# Binding the strand edge of a FAS1-like dehydratase domain

A histidine stands out at this site, set in a β-strand beside a largely hydrophobic helical surface. The target is a FAS1-like dehydratase domain-containing protein from a Chloroflexota bacterium, and the binder is a 75-residue minibinder. All structures and binding outcomes described here are computed, not measured.

Target sequence: MTAEPDFHDLARGDEFLLPSFSFDASSIRAYLDATGEPVERWDGVVPPIAAGALALGALMERVPLPGGALHAGQEFEFLRAIAPGESLETLVRVAQRSERRGTLLLALEVELRSSSDGETVLRGRSTVAAPAGEAAS

Starting binder: MKIKLNFLIPLDPDAKYIAGYIRIDGDTAYVIFLLRKKDKETGKNIYIIIIAELEYDKEKGEYVQKRLYIYPKVR

Predicted starting complex, target first:
């Protein structure tokens, strides 16, 4: 708990399990209102992209980023519908780490799994670029 | 269904992620981050909104960033 993962210490193959979360009907409505999405488009389901956004937020909270970092891309693959209130677990894996000319490139893969049946409902990939070395200015 | 978003969003190490919103509306996408950081002079919270506006590029099969807004603006 006291040792947060350091961005520069992450190695390919490292894995983390993030705290479970769920997205109840009132939170779904609030999300749709905030984004301007028509309510009827996502009637009775968690908008898949909203689940992706929450998982990304949990990742960013767990892995504090160094100065100069850029979120350089995001991919999502939606595998099945998520029911309101369904509990989701988030597994993060460091899929790629490379360094070139003073720039560290890190790919973090995210997998959302339903706690109820263990099925993967969403896969994501976040690409982050940062200055190599902890003392980079 | 797969969605690929190609953007560059600067991440402030002093700011904490509060909330995120993504809207896909046909060929346009918006990625919105709400962040919180502490004003070092006053000790009070400053809330920062980042909005990336993206357009779908059919040749690449991805949404590509066209605009980035950060509020409040730094002077």

The histidine is the target's His71. The binder's first strand and the following loop run alongside it, making backbone hydrogen bonds to target residues from Phe78 to Ala69, while the binder's second strand faces the helices. A script chooses the mutations, all in the binder. Each design is built on and compared with the template, meaning the best design so far.

## 1. Position 8

Mutating Leu8 to Phe lowers predicted affinity. Leucine in this loop rests against the target's Leu70 and Ala72, whereas phenylalanine keeps only Ala72. A flat, rigid ring probably fits this spot less well than a branched aliphatic chain.

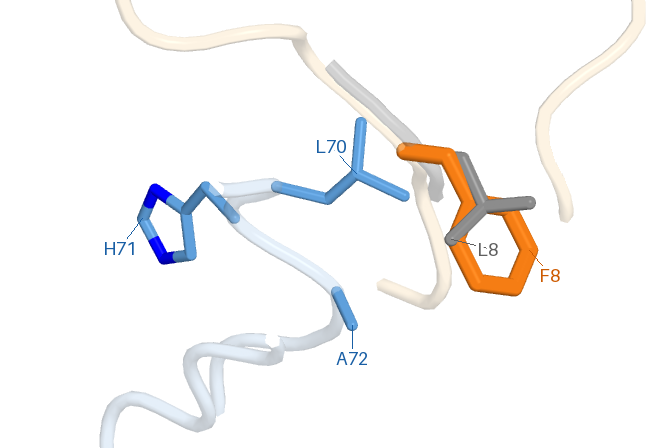
Leu8 to Phe near target Leu70, His71 and Ala72, with the old side chain gray, the new one orange and target residues blue. These views use one predicted model apiece and draw its polar contacts as dashes; the text follows the consensus of the predictions, so the two can differ.

## 2. Positions 3, 9 and 11

With Ile3 to Met, Ile9 to Leu and Leu11 to Phe, the design is expected to be a weaker binder. Positions 3 and 9 keep their backbone bonds to the target's Phe76 and His71. Phe11 reaches target Met60 but gives up Leu70 and Ala69, including the backbone bond to Ala69. The larger ring may push the loop out of register, though it is not tested alone.

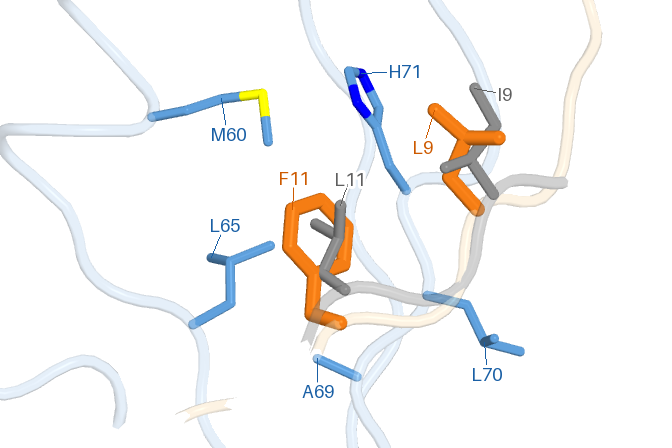
Leu11 to Phe and Ile9 to Leu, with target Met60, Leu65, Ala69, Leu70 and His71.

## 3. Positions 5, 7 and 33

Leu5 to Val, Phe7 to Arg and Phe33 to Val together decrease predicted affinity sharply, and the binder can no longer be placed reliably. In the template, Leu5 lies against the target's Gln74, Phe7 against His71 and Gln74, and Phe33 against Leu56. Shrinking the outer two side chains and charging the middle one plausibly removes too much nonpolar cover.

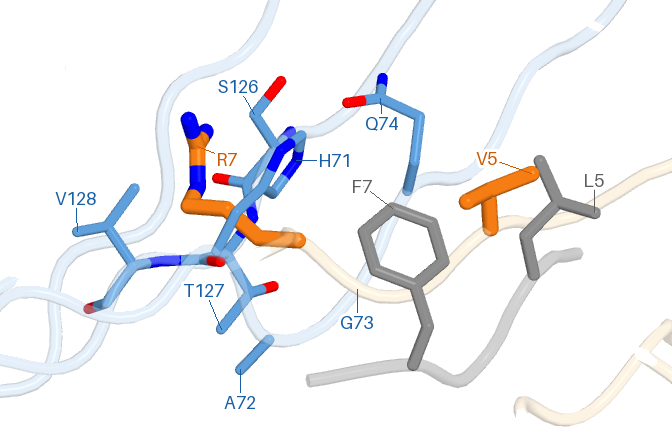
Phe7 to Arg and Leu5 to Val, overlaid on the template's pose near target His71 to Gln74.

## 4. Positions 3, 5 and 22

Predicted affinity is far lower with Ile3 to Leu, Leu5 to His and Ile22 to Asp. No dependable complex emerges, so only the old contacts offer clues. Ile3 and Leu5 pair with the target strand, and Ile22 sits among the target's Ile49, Ala53 and Phe76. Burying a carboxylate there would be costly, although the other mutations may contribute.

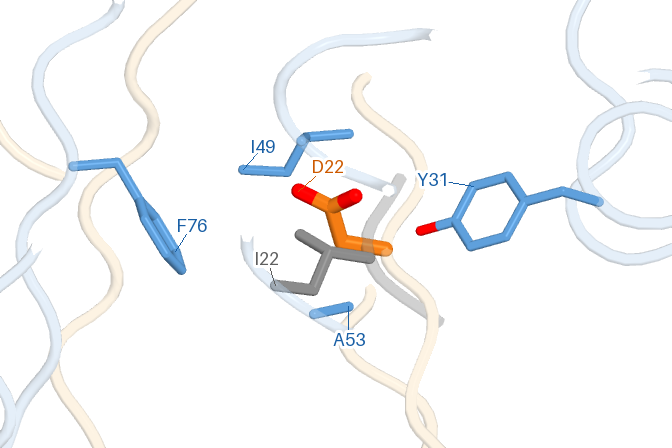
Ile22 to Asp, overlaid on the template's pose near target Tyr31, Ile49, Ala53 and Phe76.

## 5. Positions 16, 21 and 22

Combining Lys16 to Arg, Tyr21 to Ser and Ile22 to Leu increases predicted affinity, and this design becomes the template. All three lie in the second strand. Where Lys16 only grazes the target's Glu61, arginine forms a salt bridge with it and lies against Met60. Ser21 trades tyrosine's contacts with target Tyr31, Ala34 and Thr35 for a hydrogen bond to Glu37, and Leu22 retains only Ile49.

Elsewhere, the binder's Phe7 gains a backbone bond to target Ala72. The new polar interactions may outweigh the lost packing, but no single mutation can be credited.

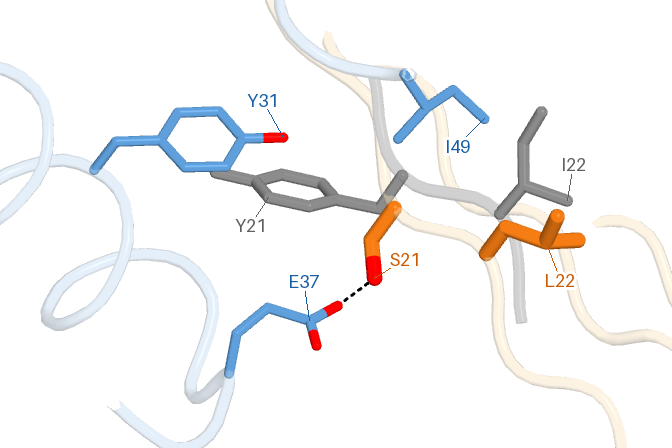
Ile22 to Leu and Tyr21 to Ser, with the old binder overlaid on the new pose near target Tyr31, Glu37 and Ile49.

## 6. Positions 7, 10 and 20

A design carrying Phe7 to Gln, Pro10 to Phe and Gly20 to Phe is expected to be a much weaker binder. Its placement is uncertain. In the template, Phe7 covers the target strand from His71 to Gln74, Pro10 just brushes Ala69 and Leu70, and the Gly20 backbone bonds to Tyr31. Losing the ring at 7, freeing the loop at 10 or crowding the helices at 20 could each do harm.

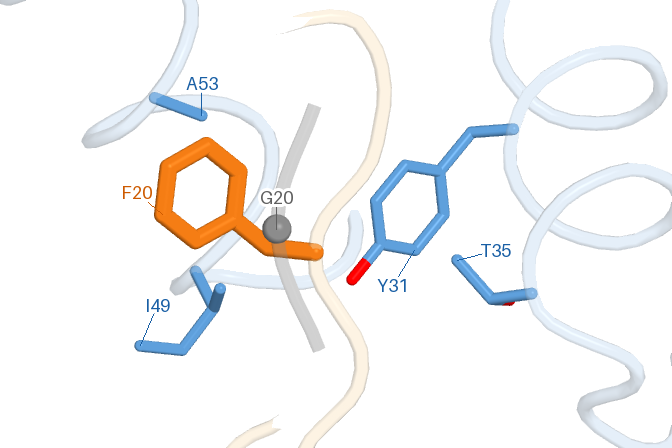
Gly20 to Phe, with target Tyr31, Thr35, Ile49 and Ala53.

## 7. Positions 11, 20 and 22

After Leu11 to Val, Gly20 to Thr and Leu22 to Phe, predicted affinity decreases steeply. Val11 keeps its backbone bond to the target's Ala69 but loses His71. Thr20 exchanges the bond to target Tyr31 for contact with Leu56, while Phe22 takes up that bond and adds Ala53, Leu56 and Phe76.

Meanwhile, the binder's Phe7 loses its bond to target Ala72, and Lys2 its salt bridge to target Glu75. Extra bulk against the helices may come at the expense of strand pairing.

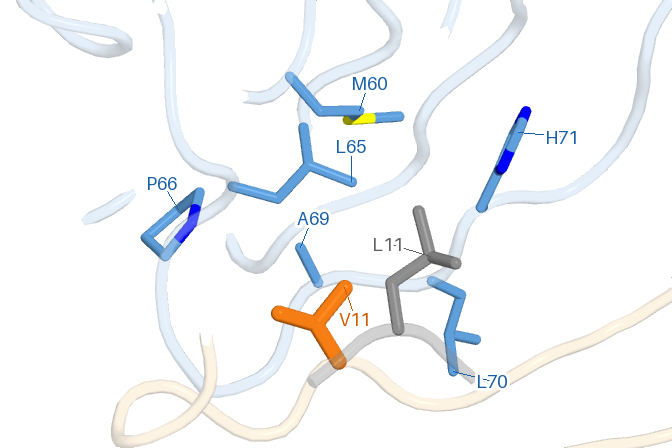
Leu11 to Val, with target Leu65, Ala69, Leu70 and His71.

## 8. Positions 2, 17 and 48

Lys2 to Arg, Tyr17 to Arg and Ile48 to Leu give a much lower predicted affinity. Arg2 loses the salt bridge to the target's Glu75 and scarcely reaches Glu77. Arg17 still hydrogen-bonds to target His71, but lacks tyrosine's packing against it, Leu56 and Met60. Position 48 has no consistent target contact either way. The hydrogen bond seems a poor substitute for a ring in these nonpolar surroundings.

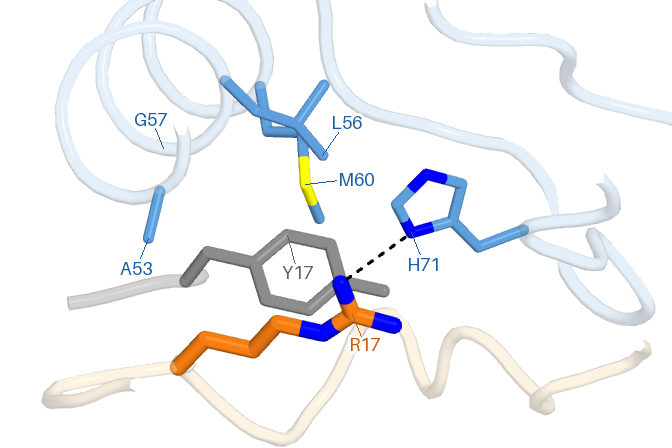
Tyr17 to Arg, with target Leu56, Met60 and His71.

## 9. Positions 4, 7 and 13

Predicted affinity is far lower when Lys4 to Ser joins Phe7 to Ser and Pro13 to Leu. Ser4 largely lets go of the target's Glu75, and Leu13 leaves Pro66. Ser7 keeps the backbone bond to target Ala72 but none of the ring's packing. The binder's Val31 and Phe33 gain contact with target Ile49, apparently too little to compensate.

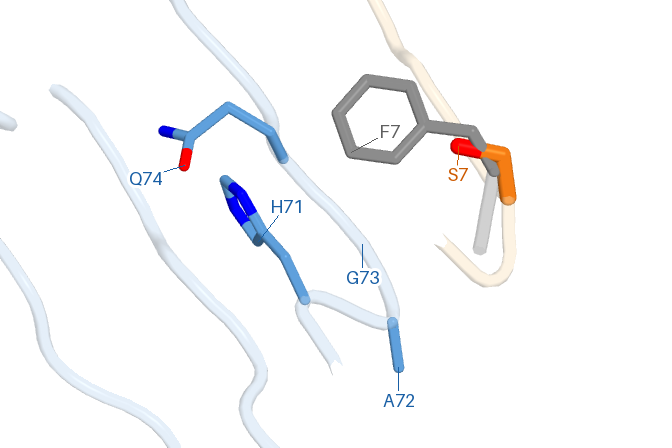
Phe7 to Ser, with target His71, Ala72, Gly73 and Gln74.

## 10. Positions 3, 11 and 21

Ile3 to Leu, Leu11 to Phe and Ser21 to Phe are expected to make a far weaker binder. The model finds no convincing arrangement. Phe21 cannot make serine's side-chain hydrogen bond to the target's Glu37, Phe11 may disturb the loop at Ala69 as in design 2, and Leu3 may suit the strand beside Phe78 less well than β-branched isoleucine.

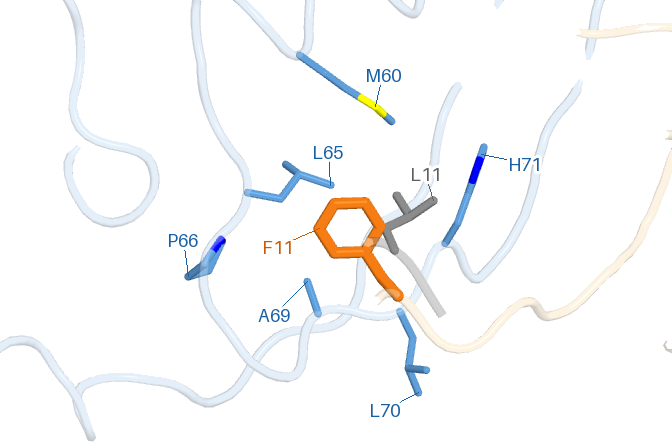
Leu11 to Phe, with target Met60, Leu65, Ala69 and His71.

## 11. Positions 5, 19 and 34

With Leu5 to Phe, Ala19 to Phe and Leu34 to Ile, predicted affinity is higher, and this design is the new template. Phe5 keeps the backbone bond to the target's Gln74 and adds side-chain contacts with Ile49, Gln74 and Phe76. Ala19 touches only target Tyr31, whereas Phe19 also reaches Phe23 and Ala50. Ile34 comes just within range of target Thr35.

The binder's Gly20 now bonds to the backbone of target Ala50 instead of to Tyr31. The new rings likely fill vacant hydrophobic space, though their separate effects are unknown.

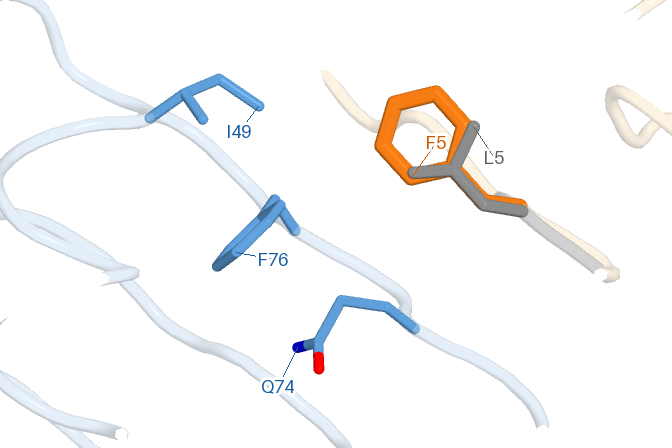
Leu5 to Phe, with target Ile49, Gln74 and Phe76.

## 12. Position 33

On its own, Phe33 to Val greatly decreases predicted affinity and leaves the binding mode unresolved. In the template, this third-strand ring contacts only the target's Ala53. That hardly explains so large an effect, so the ring may also support the binder's own fold. The same mutation could account for much of design 3's result.

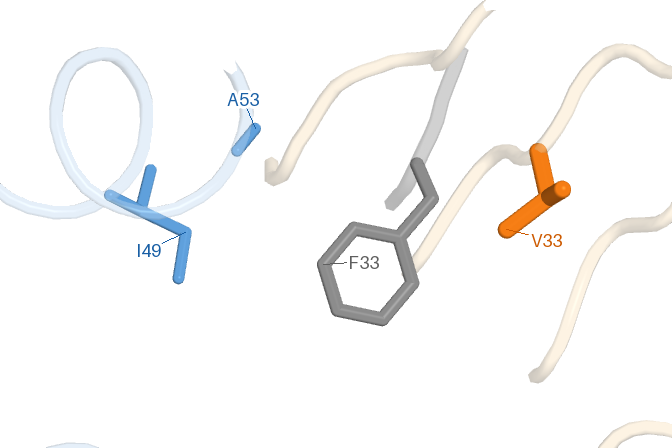
Phe33 to Val, with target Ile49 and Ala53.

## 13. Positions 8, 9 and 15

The combination of Leu8 to Arg, Ile9 to Asn and Ala15 to Leu is expected to be a much weaker binder. Arg8 loses the target's Leu70, as Phe8 does in design 1, and Asn9 loses the backbone bond to His71. Position 15 stays at the fringe of target Met60. The binder's Phe7 also slips off target Ala72 and Gly73, suggesting that the more polar loop sits less snugly.

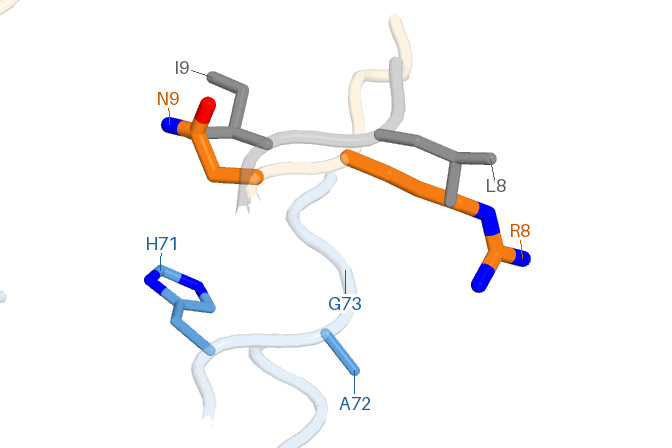
Leu8 to Arg and Ile9 to Asn, with the old binder overlaid on the new pose near target His71, Ala72 and Gly73.

## 14. Position 14

Asp14 to Asn increases predicted affinity, and the design takes over as the template. Neither residue makes lasting contact with the target, so direct contacts do not explain the gain. Elsewhere, the binder's Phe19 adds target Leu32, and its Ile32 and Ile34 settle against target Thr35. Removing a negative charge may ease repulsion from this acidic target or subtly reshape the loop.

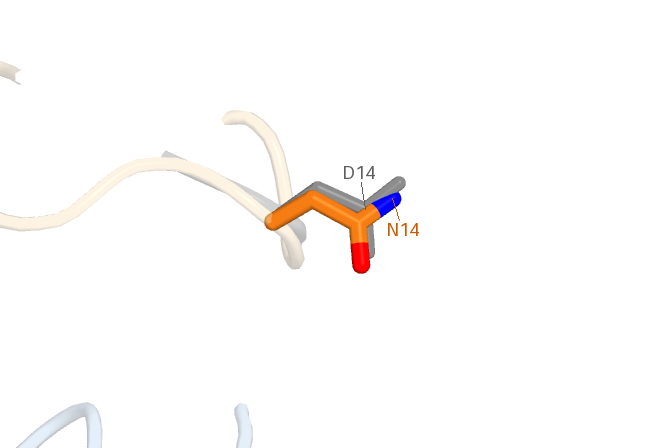
Asp14 to Asn, with no target residue near enough to be drawn.

## 15. Positions 2, 13 and 20

Predicted affinity falls a long way with Lys2 to Phe, Pro13 to Phe and Gly20 to Leu. The binder has no trustworthy position on the target. In the template, Lys2 lies along the target's Glu77, Pro13 meets Pro66, and Gly20 bonds to the Ala50 backbone. So close an approach probably leaves little room for a side chain at 20, consistent with designs 6 and 7.

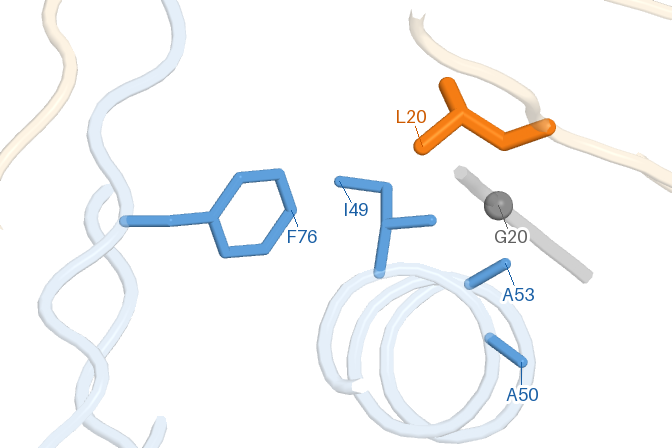
Gly20 to Leu, with target Ile49, Ala50, Ala53 and Phe76.

## 16. Positions 3, 5 and 19

Ile3 to Asn, Phe5 to Asn and Phe19 to Ile yield a far lower predicted affinity, with no reliable model of the complex. Asparagine is a poor strand former and offers little to the target's Phe76 and Phe78. Isoleucine probably cannot span the pocket that Phe19 fills among target Phe23, Tyr31, Leu32, Pro47 and Ala50.

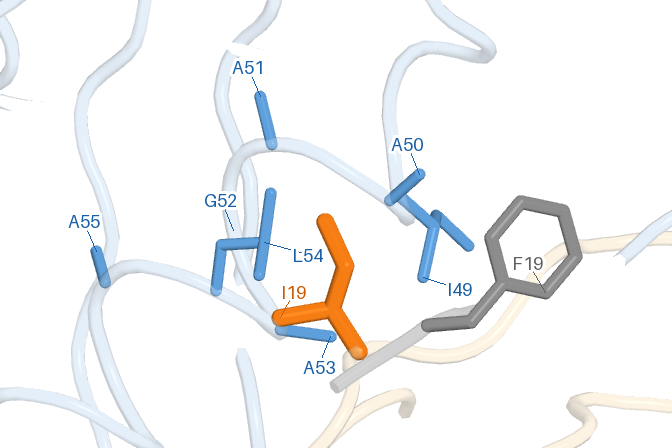
Phe19 to Ile, overlaid on the template's pose near target Ile49 to Ala55.

## The resulting binder

Design 14 is the best overall, with a confidently modelled interface and far higher predicted affinity than the start. It carries Leu5 to Phe, Asp14 to Asn, Lys16 to Arg, Ala19 to Phe, Tyr21 to Ser, Ile22 to Leu and Leu34 to Ile.

Final binder: MKIKFNFLIPLDPNARYIFGSLRIDGDTAYVIFILRKKDKETGKNIYIIIIAELEYDKEKGEYVQKRLYIYPKVR

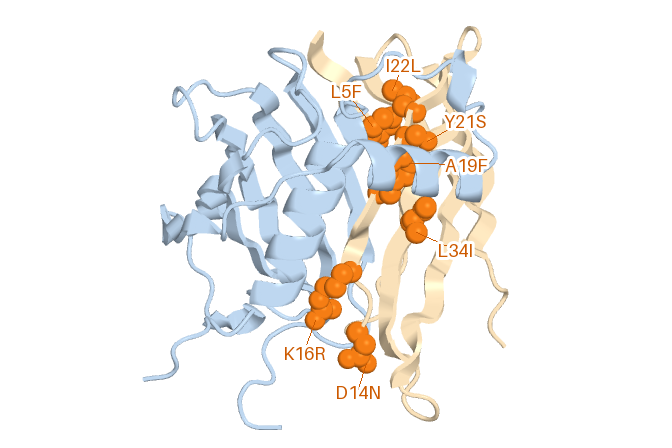
The whole final complex, with the target pale blue, the binder pale orange and side chains that differ from the start as orange spheres.

## What the target wants

The predictions favor backbone pairing from binder positions 1, 3, 5, 7, 9 and 11 along the target's Phe78 to Ala69, with hydrophobic side chains over it: Ile3, Phe5, Phe7, Leu8, Ile9 and Leu11. Against the helices, they favor binder Phe19 in the pocket by target Tyr31, Tyr17 between target Met60 and His71, Phe33 by target Ala53, and Gly20 close to target Ala50. At the rim, binder Arg16 pairs with target Glu61, and Asn is preferred to Asp at 14.

The predictions disfavor polar replacements along the paired segment's hydrophobic positions, a ring at 8 or 11, any of the tested side chains at 20, and valine at 33. Only the preferences at 8, 14 and 33 rest on single mutations; the rest are inferred from combinations.